Side-chain swaps in a minibinder against a cupin domain protein

The target is a cupin domain-containing protein from Hyphomicrobiales.

Target sequence: MPANCTRVVDSAVGCPEIPIIVGSGNARVVMWPGNNAQFRTFQIITLTAGARTIRLHHGSDAVYYVMSGAGSIVDLVSSEVFPLAEGAMVHIDAGDAYEFRAGDHQDFKILGGPCPADESLYADLAFPEGQ

Starting binder sequence: MSISAAERDERLALFFALNGKSPAAAEIRERLLRFTPEELADYLEARGMVGPKPSSMERHKARLRQ

Co-folded model of the target and the binder:
Amino acid sequence: MPANCTRVVDSAVGCPEIPIIVGSGNARVVMWPGNNAQFRTFQIITLTAGARTIRLHHGSDAVYYVMSGAGSIVDLVSSEVFPLAEGAMVHIDAGDAYEFRAGDHQDFKILGGPCPADESLYADLAFPEGQ
Amino acid sequence: MSISAAERDERLALFFALNGKSPAAAEIRERLLRFTPEELADYLEARGMVGPKPSSMERHKARLRQ
């Protein structure tokens, strides 16, 4: 019988990290093709005050949700900066380049990612991080 | 911090409906599919989405139909 099991992923324990943070924080991969998520892919991006992501862009649309804190998203094509706070969502068109930034005095925690997957995000996950 | 728990739950449900094919989100998907692309963009913007455009909403609607 094919396995159609409920899968539970605890973002605090054992999720792989991807190297998209500049400064303090992490990006934990929660739902991705490596755990059989065919369409939905989610990172939880945690940025400590003053941190940001690297430049991001994908071949597919992405949607994010702000879980806590405050920061901004920068459209790296237009240089427009959009403030974000808890409960905001962001839509990013396929091909657009963007960057998330935490505010100077607040941590910033974001859930989301491209749908379908951007395989380039997972390049380093073929080998476990660290020693 | 400033939005209610009910508002947060609603926004999370919308986020999950937009981000995949979940049977649990079927009622929400049906509601979203009834909007025109312009109406969907306005609906999501009123609920805190940055960046909704009618052309982007056409792609979301196509995905929701699958």

All structures and changes in binding described here come from computation, not experiment.

1. The first candidate makes the binder swaps F15L and K21D. F15, in helix 1, rests against target F42, V63, Y64, Y65, L111 and G112, while loop residue K21 grazes target F39 and R40. Predicted affinity following these swaps turns out lower, so the starting design remains the current lead. The candidate has no reliable modelled position on the target. Leucine may be too small to cover the broad, mostly hydrophobic patch under the phenyl ring.

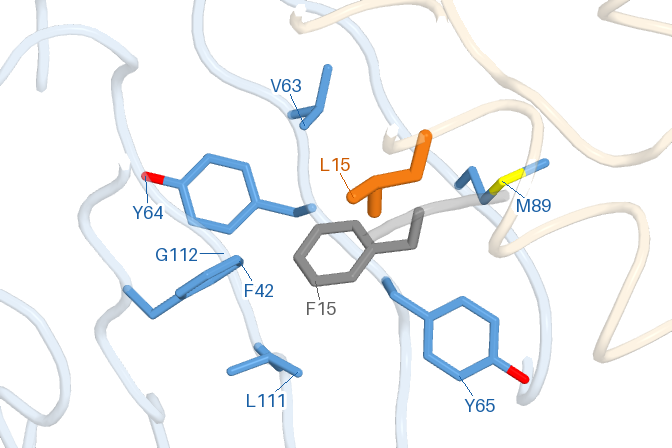
F15L near target F42, V63, Y64, Y65 and L111, with the old side chain gray, the new one orange and target residues blue. The close-ups each come from a single predicted structure, whose polar contacts are dashed; a bond that most other predictions lack is treated as absent in the text.

2. This candidate pairs F15L with N19A, one helical turn along. Both original side chains touch target F42. In terms of predicted binding, the pair makes the binder far inferior to the current lead. No dependable bound structure emerges. Shortening two neighbours on one helical face plausibly leaves the surface around target F42 poorly covered.

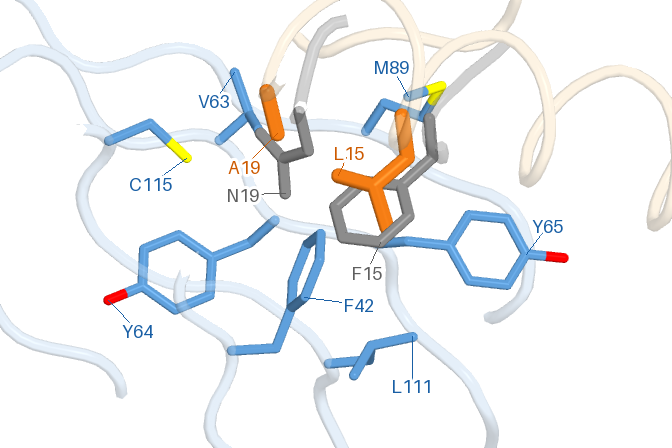
F15L and N19A beside target F42, V63, Y65 and C115.

3. G48D and M49L alter a binder loop. G48 forms a backbone-to-backbone hydrogen bond with target M89, and M49 lies against target M89 and H91. The computed effect on the binder's hold is a large loosening. The new contacts are uncertain. Glycine may permit a backbone shape that aspartate resists, and branched leucine may fit less well than flexible methionine.

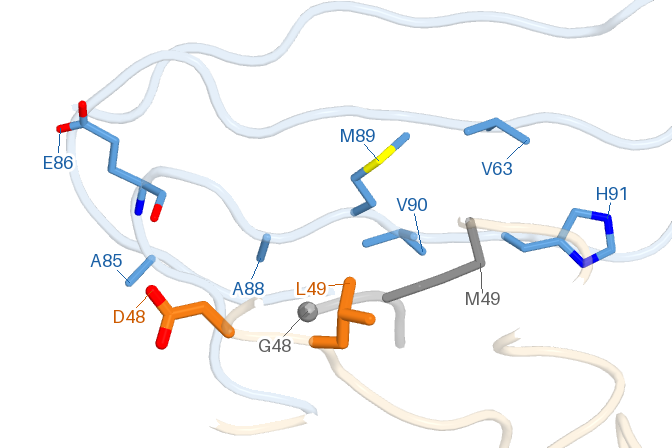
G48D and M49L near target A88, M89, V90 and H91.

4. F16I in helix 1 accompanies R59E in helix 4. F16 contacts target F42 and L111, and R59 forms salt bridges with target D61 and D93. If these swaps are made, the binder is expected to bind far worse. Its placement is unresolved, but a glutamate facing two aspartates would probably be repelled. Losing the aromatic ring may add to the cost.

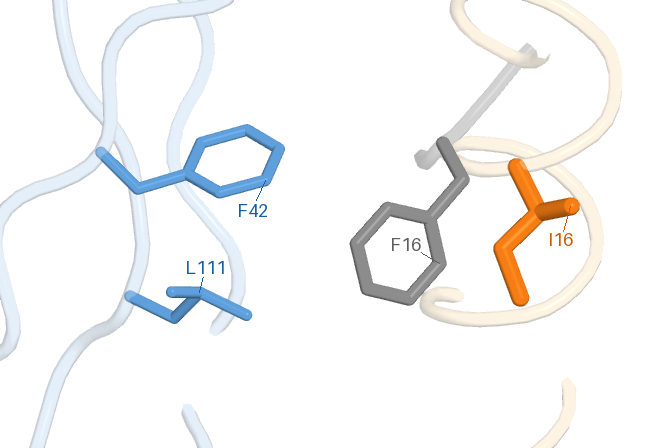
F16I by target F42 and L111, with the variant overlaid on the earlier design's pose.

5. Here F15L comes with M1G. The binder's terminal M1 has no stable target contact, whereas F15 covers the patch around target V63 and Y65. Once the swaps are introduced, the modelled interaction weakens. No trustworthy complex is obtained. Since M1 contributes little to the interface, loss of the F15 ring is the likelier cause, although it is not tested alone.

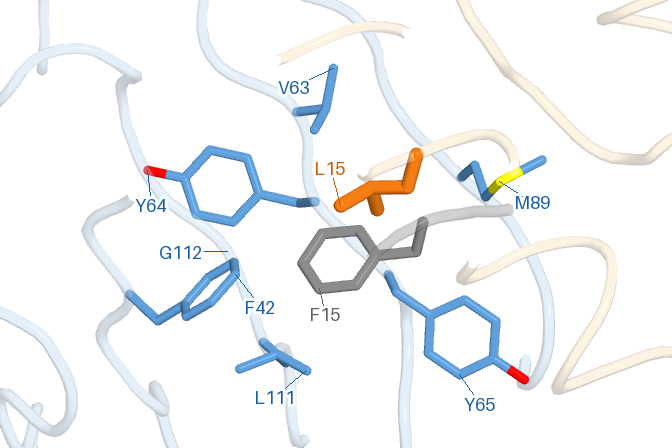
F15L among target F42, V63, Y64, Y65 and L111.

6. N19M and K53R replace the binder asparagine that touches target F42 and the loop lysine that forms a salt bridge with target D93. Under this variant, interaction with the target is predicted to be strongly disfavoured. The bound geometry is unclear, as is the cause. Arginine keeps the charge but has a bulkier tip, and its effect cannot be separated from that of methionine.

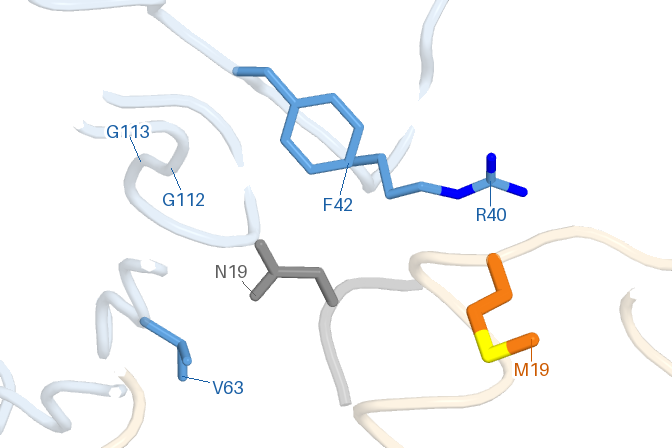
N19M near target R40, F42 and V63, overlaid on the earlier design's pose.

7. F15M changes the helix 1 ring that meets target V63, Y65 and their neighbours, and G20L changes a loop glycine that brushes target R40. Computed affinity following the pair turns out much lower. The binder cannot be placed with confidence. Methionine is hydrophobic but lacks a flat aromatic face, and leucine may restrict the turn out of the helix.

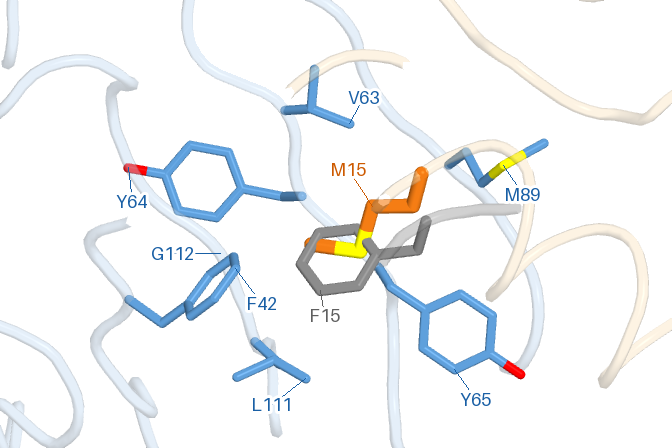
F15M beside target F42, V63, Y65 and L111.

8. This candidate combines F15L and N19M, again replacing two helix 1 residues that lean on target F42. For binding the target, the combination is predicted to be far inferior to the current lead. New contacts cannot be assigned. A longer hydrophobic side chain at position 19 apparently does not make up for the missing ring at position 15.

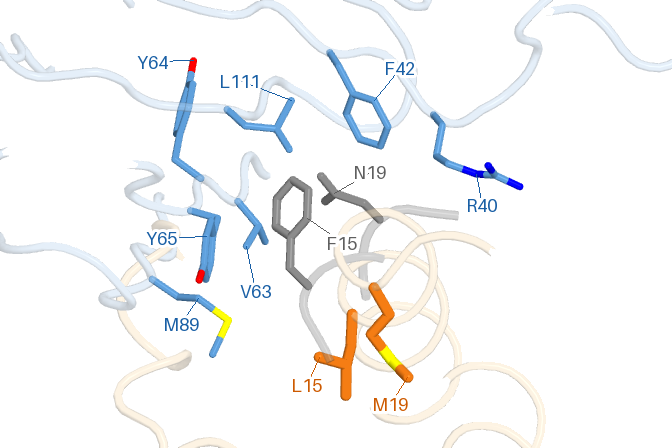
F15L and N19M near target R40, F42 and Y65, overlaid on the earlier design's pose.

9. R11E and R59E reverse two binder charges. R11, in helix 1, lies against target G87 and hydrogen-bonds to its backbone, while R59 pairs with target D61 and D93. The predicted effect is a far looser hold. No convincing binding arrangement is found. Glutamate cannot donate the hydrogen bond that R11 supplies, and the candidates containing R59E both suggest that an acid is poorly suited to those aspartates.

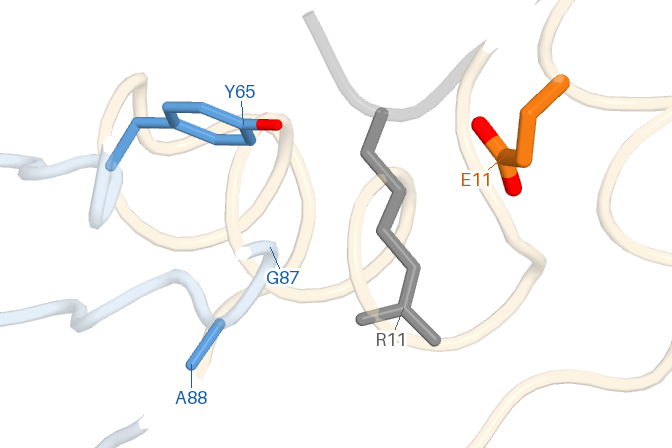
R11E near target Y65, G87 and A88, overlaid on the earlier design's pose.

10. K53E is paired with R63K in helix 4. Binder K53 bridges to target D93, and binder R63 only skims target C115. With these swaps made, the binder is expected to bind much worse. Its orientation is poorly defined. Charge reversal beside target D93 seems a likelier explanation than the conservative exchange at position 63.

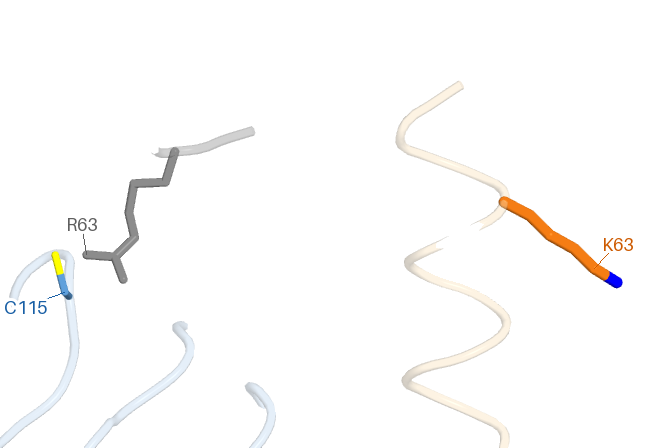
R63K beside target C115, overlaid on the earlier design's pose.

11. R47L in helix 3 joins M49F in the following loop. R47 makes marginal contact with target G87 and M89, and M49 sits against target M89 and H91. Once both are introduced, the computed interaction weakens sharply. There is no reliable structure to inspect. As with leucine earlier, phenylalanine may fit poorly where unbranched methionine can adapt, though R47L could also contribute.

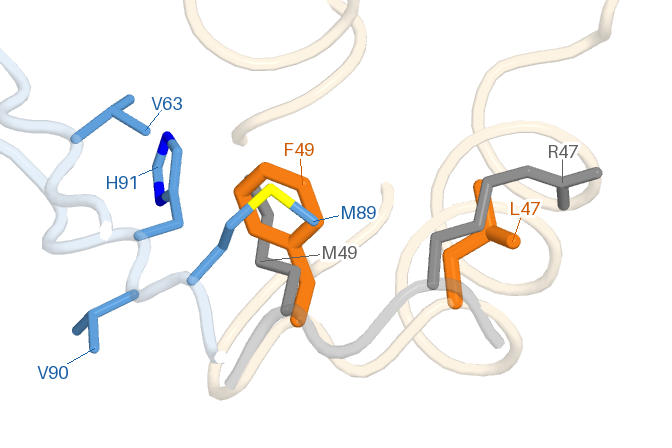
M49F and R47L near target V63, M89, V90 and H91.

12. M1H and G20Q change the binder's first residue, which has no lasting target contact, and the glycine at the edge of target R40. Under this variant, binding is predicted to be disfavoured. The modelled complex is too uncertain to give contacts. The loop may need the backbone freedom of glycine at position 20.

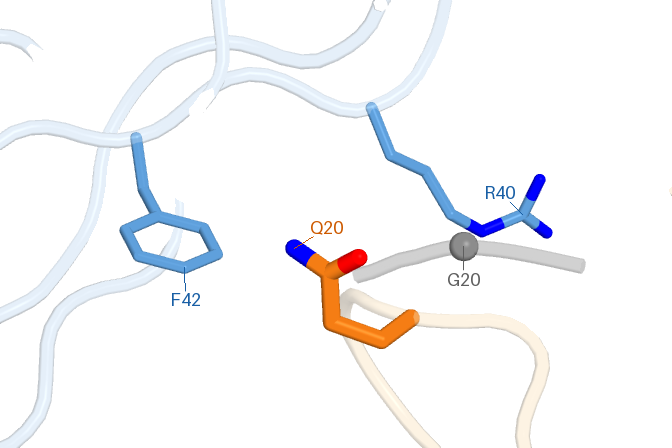
G20Q beside target R40 and F42.

13. H60V and A62E both fall in helix 4. H60 touches and hydrogen-bonds to target H91, while A62 has no consistent target partner. Predicted affinity following these swaps turns out much higher, and both carry forward in the current lead. V60 still rests on target H91 without the hydrogen bond, and E62 makes no steady contact. Binder V50 gains packing with target L84, as does binder R59 with target D93, while binder F15, F16 and N19 lose theirs with target F42. Compact valine may let the binder seat more favourably, but the glutamate could also help indirectly.

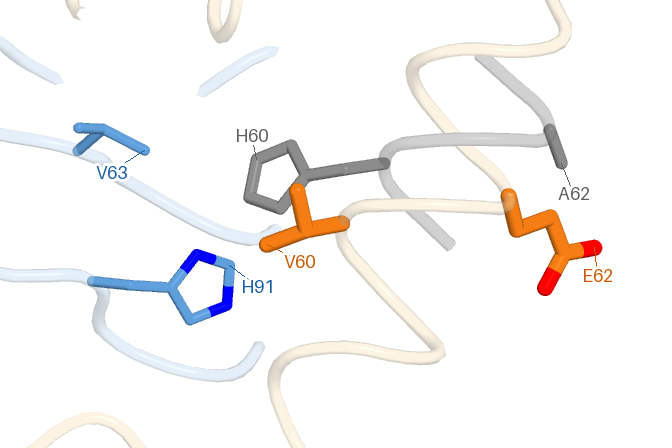
H60V and A62E with target V63 and H91.

14. N19M is now combined with E39Q in helix 3. In the current lead, N19 only grazes target R40, V63 and C115, and binder E39 has no stable contact. In terms of predicted binding, this candidate is far superior, and it becomes the current lead with both swaps. M19 nestles against target R40, F42 and C115, while Q39 remains unengaged. Binder L14 now meets target M89, and the binder G20 backbone hydrogen-bonds to target R40. Methionine plausibly fills space that asparagine leaves open. Its poor showing in candidates 6 and 8 suggests that any benefit depends on the accompanying swap or the revised helix 4.

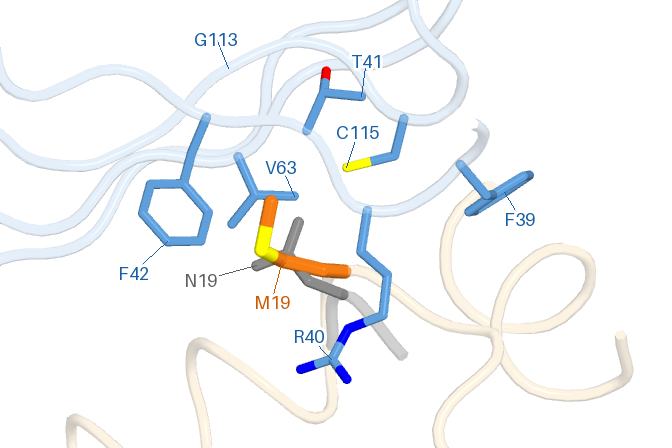
N19M among target F39, R40, F42 and C115.

15. L12I and F16N modify helix 1. L12 contacts target Y65, while F16, in this lead, again touches target F42 and hydrogen-bonds through its backbone to target R40. The modelled effect on the binder's hold is a severe loosening. No well-defined complex results. Small, polar asparagine probably cannot replace the ring, and isoleucine's branching near the backbone may suit the helix less well.

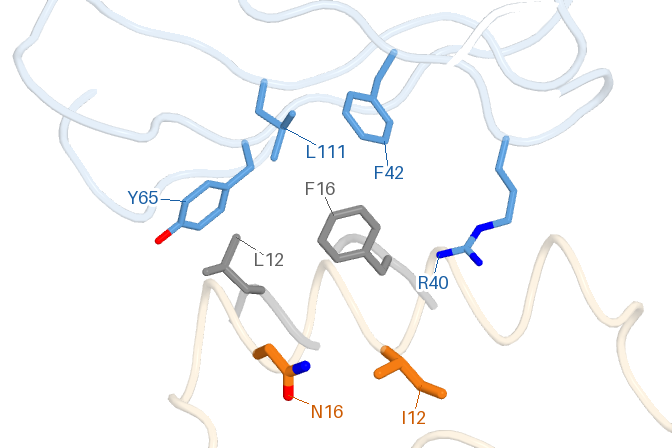
F16N and L12I near target R40, F42 and Y65, overlaid on the earlier design's pose.

16. G20D and V50M affect separate binder loops. The G20 backbone bonds to target R40, and V50 contacts target F82 and L84 while pairing its backbone with target M89. If both swaps are made, the binder is predicted to bind far worse. D20 packs against target R40 and forms a salt bridge, but the backbone bond disappears and binder M19 loses that arginine. M50 keeps its backbone pairing but loses both hydrophobic partners. The new salt bridge apparently cannot offset these losses.

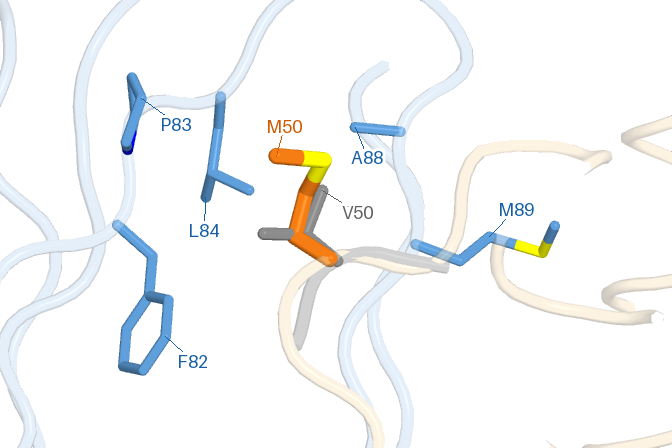
V50M near target F82, L84 and M89.

17. F15L is combined with G20M. In the current lead, F15 covers target V63, Y64, Y65, L111 and G112, and G20 bonds through its backbone to target R40. Once these swaps are introduced, the predicted interaction weakens greatly. L15 no longer reaches target L111 or G112, and M20 trades the hydrogen bond for packing against target R40. Binder R11, M49 and V50 gain contacts, while binder L14, M19 and R59 lose some. Leucine's shorter reach supports the earlier inference that position 15 needs a ring, although G20M may share the responsibility.

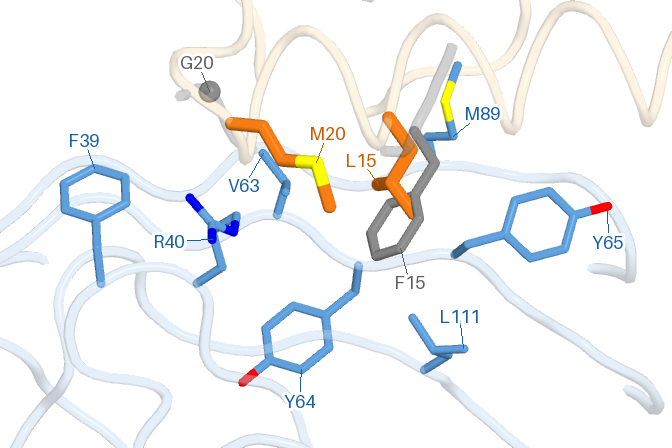
F15L and G20M near target R40, V63, Y65 and L111.

The best design overall is candidate 14, which carries N19M, E39Q, H60V and A62E. It is predicted to bind far better than the starting design, and its interface is modelled with confidence.

Final binder sequence: MSISAAERDERLALFFALMGKSPAAAEIRERLLRFTPEQLADYLEARGMVGPKPSSMERVKERLRQ

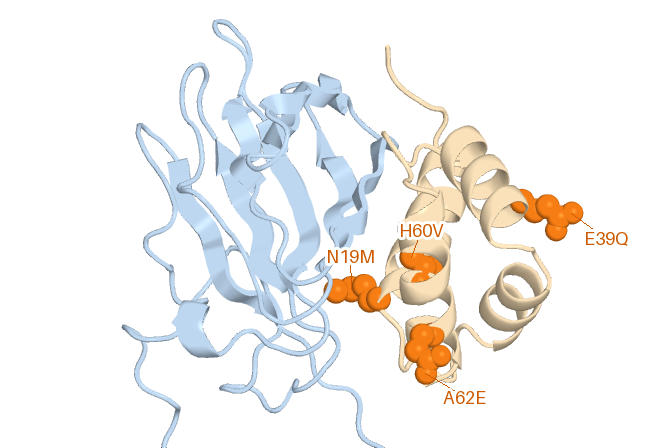
The whole final complex, with the target pale blue, the binder pale orange and side chains that differ from the start as orange spheres.

The predictions favour a binder whose helix 1 presents a broad hydrophobic face. This includes an aromatic F15 over target V63, Y64, Y65 and L111, F16 against target F42, and leucines at positions 12 and 14 against target Y65 and M89. In the final context, a flexible M19 reaches target R40, F42 and C115. Binder R11 and G20 flank this face with hydrogen bonds to target G87 and R40.

They also favour a binder loop of G48, M49 and V50 that pairs with the target strand at M89, with valine against target F82 and L84. In helix 4, the preferred arrangement has a small hydrophobic V60 on target H91, S56 hydrogen-bonded to target D93, and arginines at positions 59 and 63 facing the acidic patch of target D61 and D93.

The changes to avoid are removing the rings at binder positions 15 and 16, replacing the glycines at 20 and 48, reshaping the side chains at 49 and 50, and placing acids at 11, 53 or 59. Because every candidate carries two swaps, these single-position preferences remain inferences from paired predictions.